Designing a nanobody against a BON domain-containing protein

The target is a BON domain-containing protein from the Terrabacteria group, or possibly one domain of it: MPNPRRLYTIRIAGRLGATALSAFPSMACELRGSETVLTGRLEDRSALFGVLAQIEALDLDLVELRCVGSRARSPESGHDHSPDCG

The starting binder is a nanobody of 118 residues: QVQLQESGGGLVQAGGSLRLSCAASGTPVSKYNMGWYRQAPGKERELVAGILHKGTPTYADSVKSRFTISRDNAKNTVYLQMNSLKPEDTAVYYCAAESVYNADDNYWGQGTQVTVSS

Folding the sequences together gives this model.
Amino acid sequence: MPNPRRLYTIRIAGRLGATALSAFPSMACELRGSETVLTGRLEDRSALFGVLAQIEALDLDLVELRCVGSRARSPESGHDHSPDCG
Amino acid sequence: QVQLQESGGGLVQAGGSLRLSCAASGTPVSKYNMGWYRQAPGKERELVAGILHKGTPTYADSVKSRFTISRDNAKNTVYLQMNSLKPEDTAVYYCAAESVYNADDNYWGQGTQVTVSS
């Protein structure tokens, strides 16, 4: 049963090192100034909550979560660039 | 101020085991993400195993199930138990204390040689 994979961008305060990043194998990392941006396509809501739970378990400071191209709550409409992530 | 000292390296036959120790001074190891890295000749240094400040271990795929990282906060020491060693595991192994929020503030040990003969 296929779910469309959604692209998520997660901003975390601090410049995470390789050991911390190894806890997020499904995400690509970019360091931006004093922040770390994780980007990845996640299969479903459960995969997203798994990443968020890991952020919480590691006591990291989540700054922003964004979803690009999401179709939450609108199953019949394919629409523009308004992300709608939980 | 933070100092890391590795020990436990040596020569071992394929299939054998070694335990590496990383004794820290100047700070509790529990305040850092502690990592074991290795560097073989002609290759880039790679993360082998880590134990995050909250205690969660992580492993490179190449060593998963064979290596176990652990931490003893009372002795301020991190360990790497290496079982079922292969010639490909031959490298200098480094302990690192990595700042949780700023990877530019890392501390490194001097390294300990592990050599696995076939």
């Amino acid at each position: 049963m296929p779910n469309p994979r959604r692209l998520y961008t997660i901003r975390i305060a601090g410049r995470l090192g390789a050991t911390a990043l190894s806890a997020f194998p499904s995400m690509a990392c970019e360091l931006r100034g004093s922040e770390t941006v994780l980007t990845g396509r996640l299969e479903d809501r459960s995969a997203l909550f798994g990443v968020l739970a890991q952020i919480e378990a590691l006591d990291l400071d989540l700054v922003e979560l964004r979803c690009v191209g999401s179709r939450a709550r609108s199953p019949e409409s394919g629409h523009d660039h308004s992300p709608d992530c939980g | 101020q933070v100092q890391l000292q590795e020990s436990g390296g040596g020569l071992v036959q394929a299939g054998g085991s070694l335990r590496l120790s990383c004794a820290a001074s100047g700070t509790p190891v529990s305040k850092y993400n502690m990592g074991w890295y290795r560097q073989a000749p002609g290759k880039e240094r790679e993360l082998v195993a880590g134990i995050l400040h909250k205690g969660t271990p992580t492993y490179a795929d190449s060593v998963k199930s064979r290596f176990t990282i652990s931490r003893d906060n009372a002795k301020n020491t991190v360990y790497l138990q290496m079982n079922s060693l292969k010639p490909e595991d031959t490298a200098v192994y480094y302990c690192a204390a990595e700042s949780v929020y700023n990877a530019d503030d890392n501390y490194w040990g001097q390294g300990t040689q592990v050599t696995v003969s076939s």

The site joins two stretches of the target. One runs from the loop residues Gly14 to Gly17 into a helix bearing Ala18, Thr19, Ala20, Ser22 and Ala23. The other comprises Gln54, Ala57 and Leu58 on a helix, followed by Asp59 and Leu60 in a loop. Numbering is sequential along each chain and follows no antibody scheme.

The nanobody engages this surface with its three binding loops, or CDRs. Asn33 of CDR1 rests against target Thr19. In CDR2, Leu52 lies between target Thr19 and Leu58, His53 meets Leu58, Lys54 meets Asp59, and Thr58 hydrogen-bonds to Ser22. In CDR3, Glu98 hydrogen-bonds to target Thr19, while Tyr101 and Ala103 form main-chain hydrogen bonds with target Arg15, whose charge is paired by binder Asp104. All structures and binding effects described here come from computational prediction, and none has been measured. Each candidate is made from the running best, initially the starting design, and compared with it.

The first candidate carries Gly50Leu in CDR2 and ranks far lower than the start. Gly50 only grazes target Thr19, and with leucine in its place no reliable complex is predicted. Glycine has no side chain, so it probably leaves room that the target helix needs for a close approach. The starting design is retained.

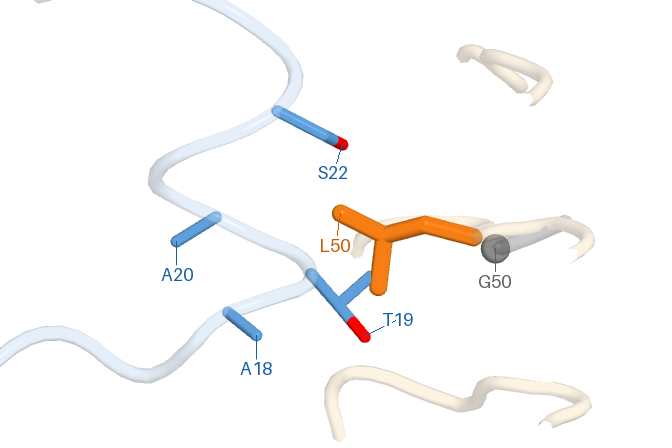
Gly50Leu laid onto the earlier design's pose, with the old residue in gray, the new side chain in orange and target Ala18, Thr19, Ala20 and Ser22 in blue. The close-ups each come from a single predicted structure, whose polar contacts are dashed; a bond that most other predictions lack is treated as absent in the text.

Asn106Leu, in CDR3, is computed to be strongly favorable. Neither residue makes a steady contact with the target, but binder Glu98 now fits against target Gly17 and Thr19 and gains a hydrogen bond to the backbone of Ala18. The effect therefore seems indirect: the hydrophobic leucine may settle CDR3 in a shape that presents the glutamate better. This candidate becomes the running best.

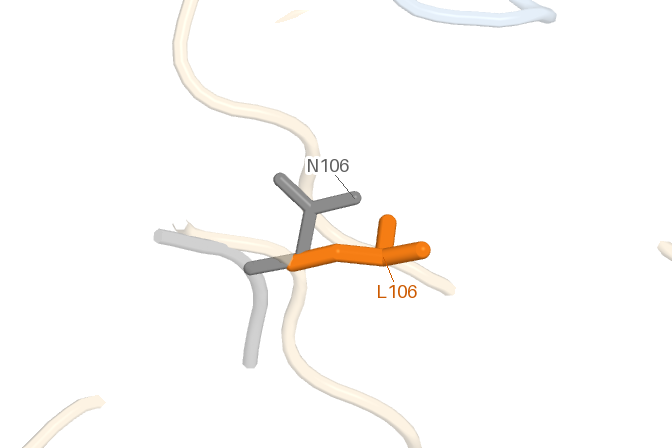
Asn106Leu, with no target residue close enough to be drawn.

When Asn33Gln in CDR1 is combined with Asp104Thr in CDR3, predicted binding is greatly reduced. Asn33 lies against target Thr19 and Asp104 forms the salt bridge with target Arg15, whereas the candidate has no dependable binding mode. Glutamine lengthens one side chain and threonine removes the charge of the other. Either crowding or loss of the ion pair could be responsible.

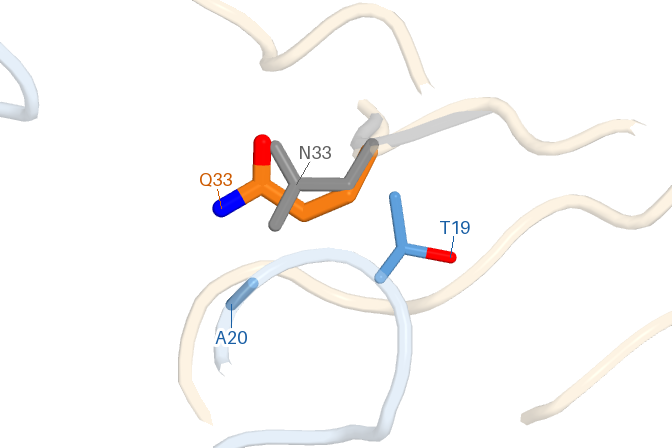
Asn33Gln beside target Thr19 and Ala20.

The CDR2 substitution Thr58Val is expected to reduce affinity sharply. Binder Thr58 touches target Ser22 and Ala23 and hydrogen-bonds to the serine, but valine keeps only the contact with Ala23. The two side chains have nearly the same shape, with a methyl group standing in for the hydroxyl, so the result suggests that the polar link to Ser22 matters.

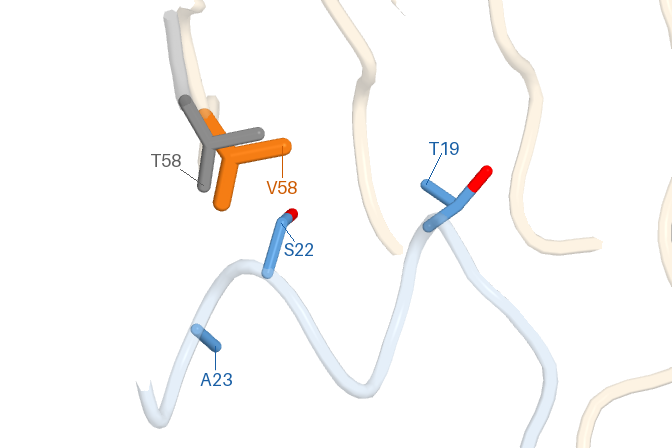
Thr58Val with target Thr19, Ser22 and Ala23.

A candidate pairing Gly35Thr in CDR1 with His53Trp in CDR2 ranks far below the running best. Gly35 sits at the edge of contact with target Thr19, and His53 hydrogen-bonds to the backbone of target Leu58. After the substitutions, the nanobody cannot be placed on the target with confidence. Both add bulk where space may be short, although their effects cannot be separated.

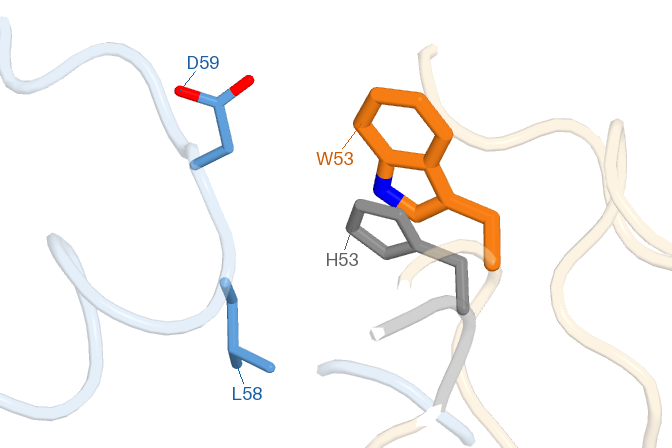
His53Trp near target Leu58 and Asp59.

Glu98Lys and Tyr101Leu, both in CDR3, are together computed to be highly unfavorable. Glu98 hydrogen-bonds to the backbone of target Ala18, Thr19 and Ala20 and to the Thr19 side chain, while Tyr101 bonds to the backbones of target Arg15 and Asp59. No convincing complex emerges for the candidate. The first turn of a helix exposes backbone NH groups that suit a carboxylate, and lysine cannot accept their hydrogen bonds. Charge reversal is thus a plausible cause, though loss of the tyrosine may contribute.

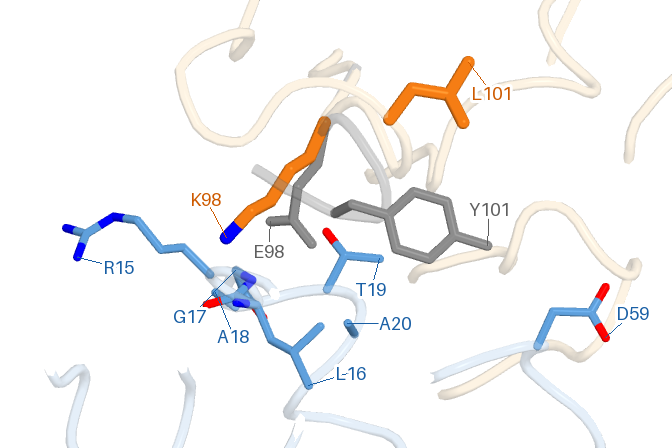
Glu98Lys and Tyr101Leu laid onto the earlier design's pose, with target Arg15 through Ala20 and Asp59.

With Gly35Ser in CDR1 and Gly50Phe in CDR2, predicted binding falls steeply. Both glycines lie just within reach of target Thr19, and replacing them leaves the binding geometry uncertain. As with the earlier substitutions at these positions, added side chains may fill space needed by the helix. The running best still carries Asn106Leu alone.

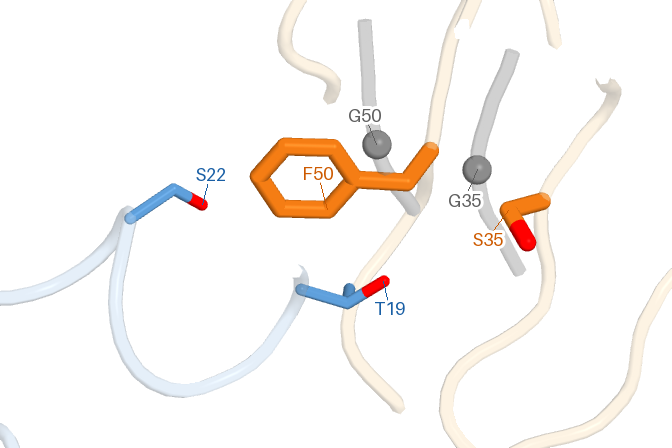
Gly35Ser and Gly50Phe with target Thr19 and Ser22.

Thr56Ile, in CDR2, is expected to enhance affinity. The threonine has no persistent target contact, whereas isoleucine lies against target Ala57 and Leu58. A larger, nonpolar side chain suits these aliphatic neighbors and probably buries more of their surface. Elsewhere, binder His53 gains packing against Leu58, and the framework residue Tyr37 gains a hydrogen bond to target Thr19. Thr56Ile joins Asn106Leu in the running best.

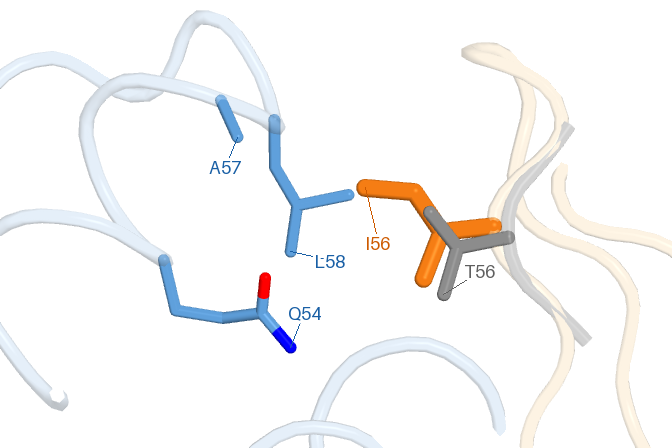
Thr56Ile beside target Gln54, Ala57 and Leu58.

On this new background, Thr58Val is tried again and ranks lower. Valine now preserves the packing against both target Ser22 and Ala23, but it cannot hydrogen-bond to the serine. The retained packing may explain why the penalty is smaller than before, and the two results together point to the hydroxyl as the useful feature. Binder Thr58 stays.

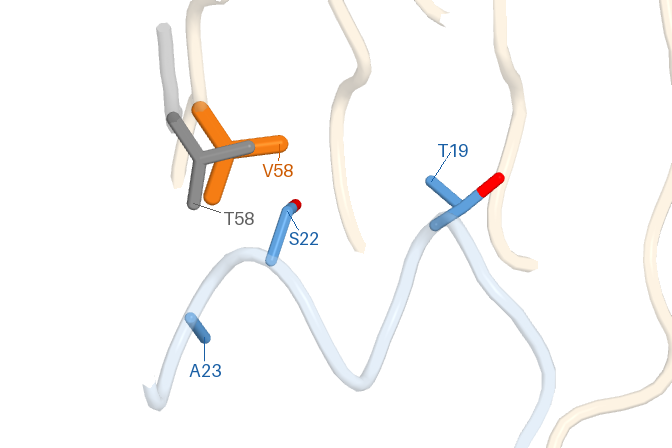
Thr58Val and the neighboring target residues Thr19, Ser22 and Ala23.

Ser99Thr in CDR3 leaves predicted binding essentially unchanged. Neither side chain engages the target consistently, so the extra methyl group appears to have little to act on. Binder Asp104 gains packing against target Arg15, while binder Tyr37 loses its hydrogen bond to target Thr19. The substitution is not carried forward.

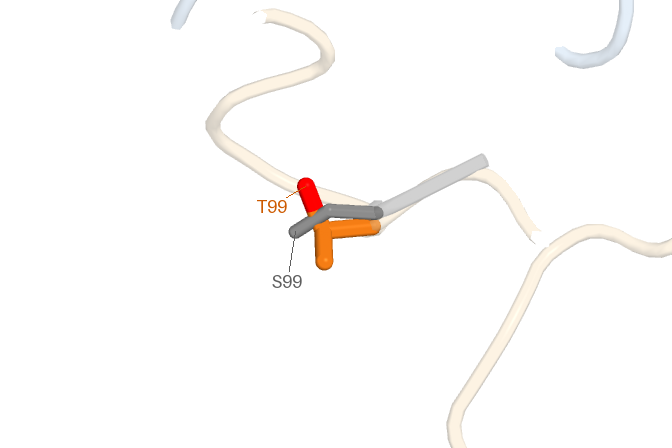
Ser99Thr, with no target residue near enough to appear.

Introducing Tyr101Leu and Asp104Trp into CDR3 is computed to be unfavorable. Leu101 keeps the main-chain hydrogen bond with target Arg15, which needs no particular side chain, but loses the tyrosine's bond to the Asp59 backbone and its contact with Leu60. Trp104 leans on target Arg15 and Gly33 in place of the salt bridge, and the bond from binder Tyr37 to target Thr19 also disappears. The new packing apparently fails to repay these losses, though the cost of each substitution is unknown.

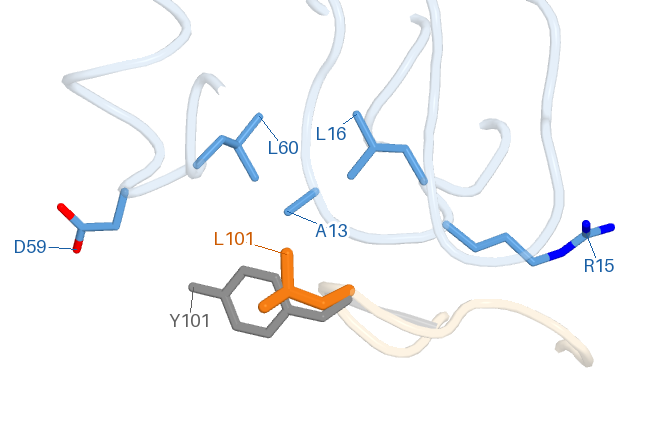
Tyr101Leu among target Ala13, Arg15, Leu16, Asp59 and Leu60.

The CDR2 pair His53Leu and Ile56Leu ranks much lower than the running best. His53 both touches target Leu58 and hydrogen-bonds to its backbone, whereas Leu53 makes no lasting contact. Leu56 only brushes target Gln54 and Leu58, giving up the fit of isoleucine against Ala57 and Leu58, and binder Lys54 loses its own contact with Leu58. Hydrophobicity alone seems insufficient on this patch, where side-chain branching and a polar link to the backbone may both count.

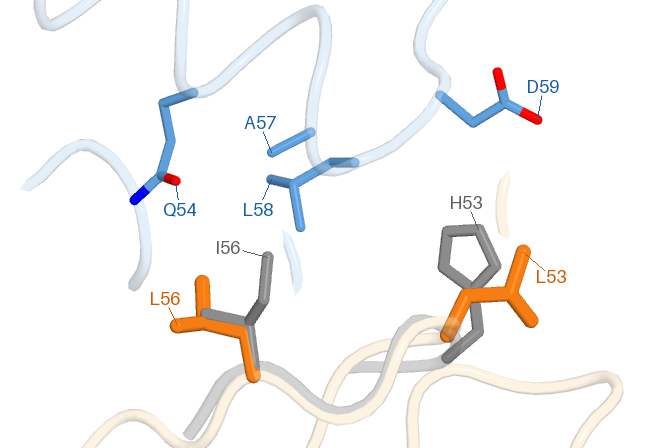
His53Leu and Ile56Leu with target Gln54, Ala57, Leu58 and Asp59.

Glu98Ser, made alone in CDR3, is expected to reduce affinity greatly. The glutamate lies against target Gly17 and Thr19 and hydrogen-bonds to the backbone from Ala18 to Ala20, and serine maintains none of this. Binder Leu52 picks up a contact with target Ala20, but Tyr37 loses its bond to target Thr19. This candidate isolates position 98 and supports the inference that capping the helix takes the reach and negative charge of glutamate.

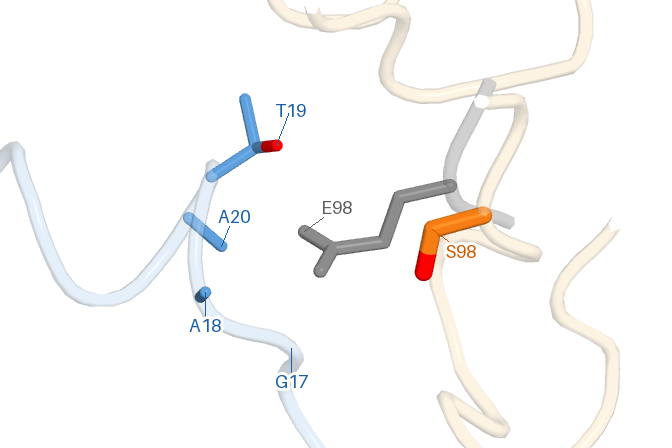
Glu98Ser facing target Gly17, Ala18, Thr19 and Ala20.

For Ala103Leu in CDR3, predicted binding is severely reduced. The main-chain hydrogen bond with target Arg15 survives, and leucine adds contacts with target Arg15, Leu16, Gly17 and Leu31. These contacts do not explain the result. The larger side chain may strain the fit between the loops, but in any case touching more of the target does not guarantee a higher rank.

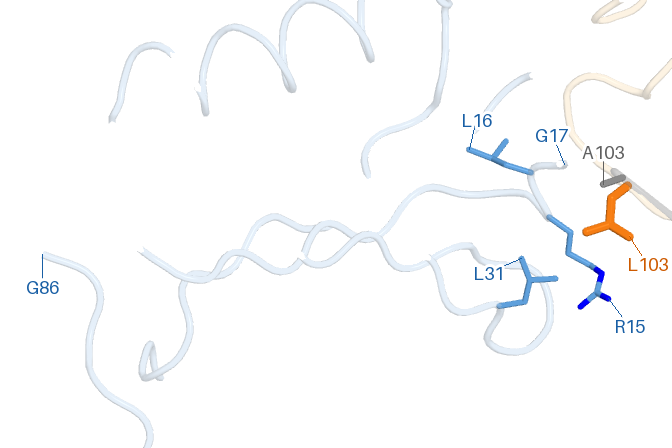
Ala103Leu with target Arg15, Leu16, Gly17, Leu31 and Gly86.

Gly50Leu is next made in the presence of Ile56 and Leu106, and is computed to be strongly unfavorable. The glycine's glancing contact with target Thr19 again gives way to a complex that cannot be modelled reliably. The same outcome on two backgrounds strengthens the inference that this CDR2 position has no room for a large side chain.

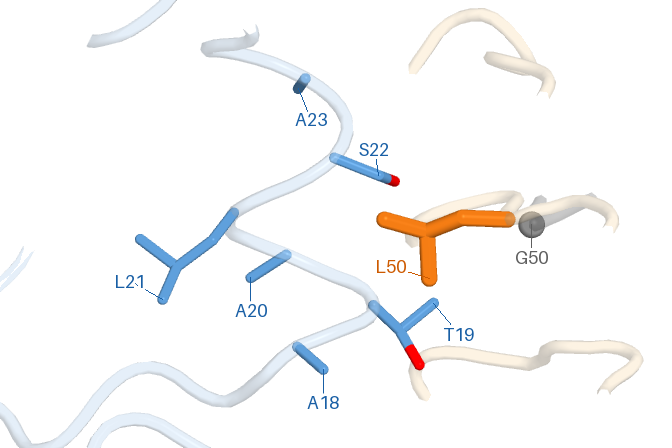
Gly50Leu laid onto the earlier design's pose, alongside target Ala18 through Ala23.

A candidate with Glu98Val and Asp104Ser in CDR3 ranks far lower. It lacks both the carboxylate that caps target Ala18 to Ala20 and the one that pairs with target Arg15, and it adopts no trustworthy orientation on the target. Given the result for Glu98Ser, losing the glutamate could be enough, so the share due to Asp104Ser remains open.

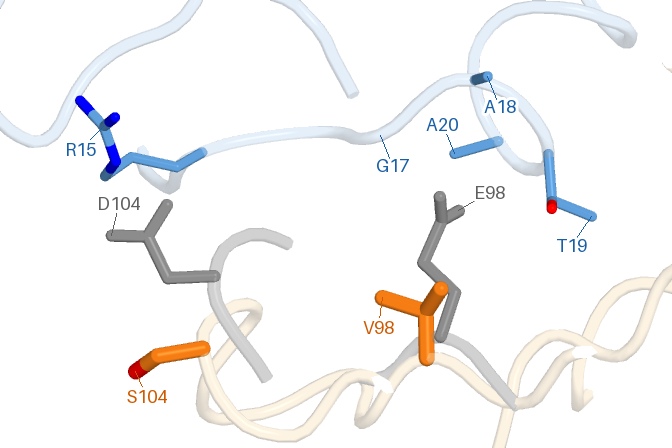
Glu98Val and Asp104Ser laid onto the earlier design's pose, with target Arg15 and Gly17 through Ala20.

With Ser99His and Val100Pro together in CDR3, predicted binding is improved. Position 99 still has no steady target contact, and proline skims target Leu16 and Leu60 much as valine does, so the local contacts offer no explanation. Farther away, binder Tyr37 gains a hydrogen bond to the backbone of target Thr19. Proline restricts backbone motion and might steady the loop, but the histidine could also contribute. Both substitutions enter the running best.

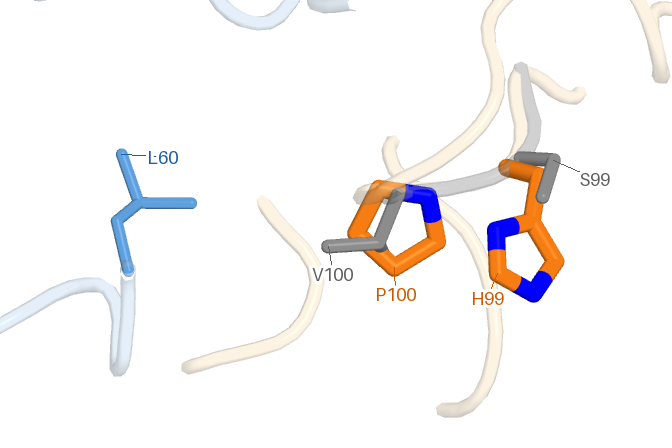
Ser99His and Val100Pro with target Leu60.

Lys54Arg, in CDR2, ranks about level with the running best. Arginine preserves the lysine's contacts with target Leu58 and Asp59 and adds a salt bridge to Asp59. Such a pair can yield little when its formation displaces water and immobilizes a flexible side chain, which may be the case here. Lys54 is kept.

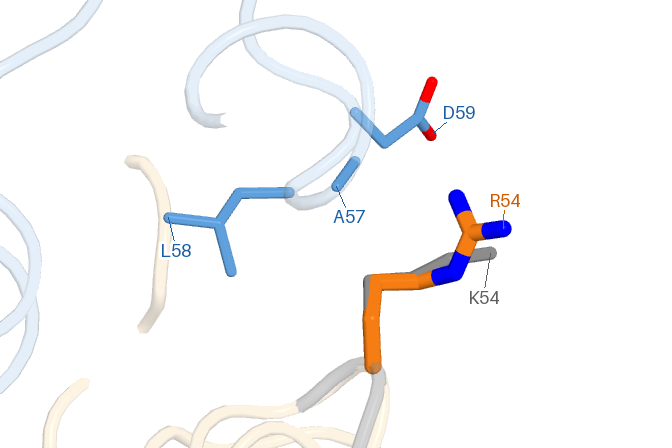
Lys54Arg beside target Ala57, Leu58 and Asp59.

The best design overall carries Thr56Ile, Ser99His, Val100Pro and Asn106Leu. It ranks far higher than the start, and its interface is predicted with confidence.

Its sequence is: QVQLQESGGGLVQAGGSLRLSCAASGTPVSKYNMGWYRQAPGKERELVAGILHKGIPTYADSVKSRFTISRDNAKNTVYLQMNSLKPEDTAVYYCAAEHPYNADDLYWGQGTQVTVSS

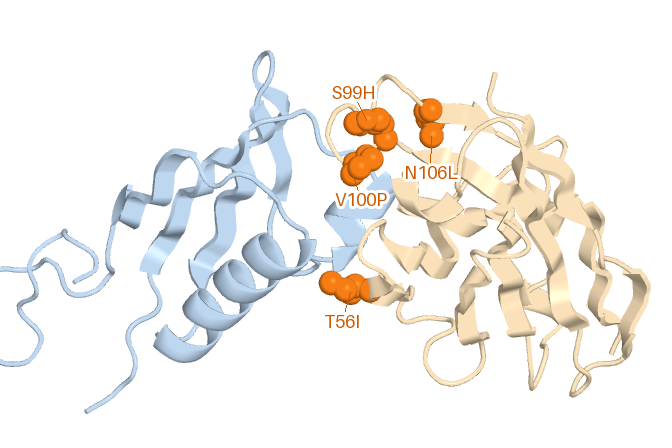
The whole final complex, with the target in pale blue, the binder in pale orange and the side chains that differ from the start as orange spheres.

Taken together, the predictions favor a binder that caps the target helix at Ala18 to Ala20 with a long, acidic side chain, supplied by Glu98. Binder Asn33, Tyr37 and Leu52 gather around target Thr19, and a hydroxyl at binder position 58 serves target Ser22. Along the preceding target loop, Arg15 is held by the backbones of binder Tyr101 and Ala103 and by the charge of Asp104, while the tyrosine also reaches target Asp59 and Leu60.

At the other helix, the predictions favor isoleucine at binder position 56 against target Ala57 and Leu58, with His53 providing a hydrogen bond to the target backbone and either lysine or arginine at position 54. Within CDR3 they also favor Leu106 and the combination of His99 and Pro100, probably for their influence on loop shape. They argue against replacing Glu98, removing the Thr58 hydroxyl or adding bulk at Gly50 or Ala103. Substitutions at binder Asn33, Gly35, His53, Tyr101 and Asp104 also call for caution, although the evidence against them comes only from paired changes.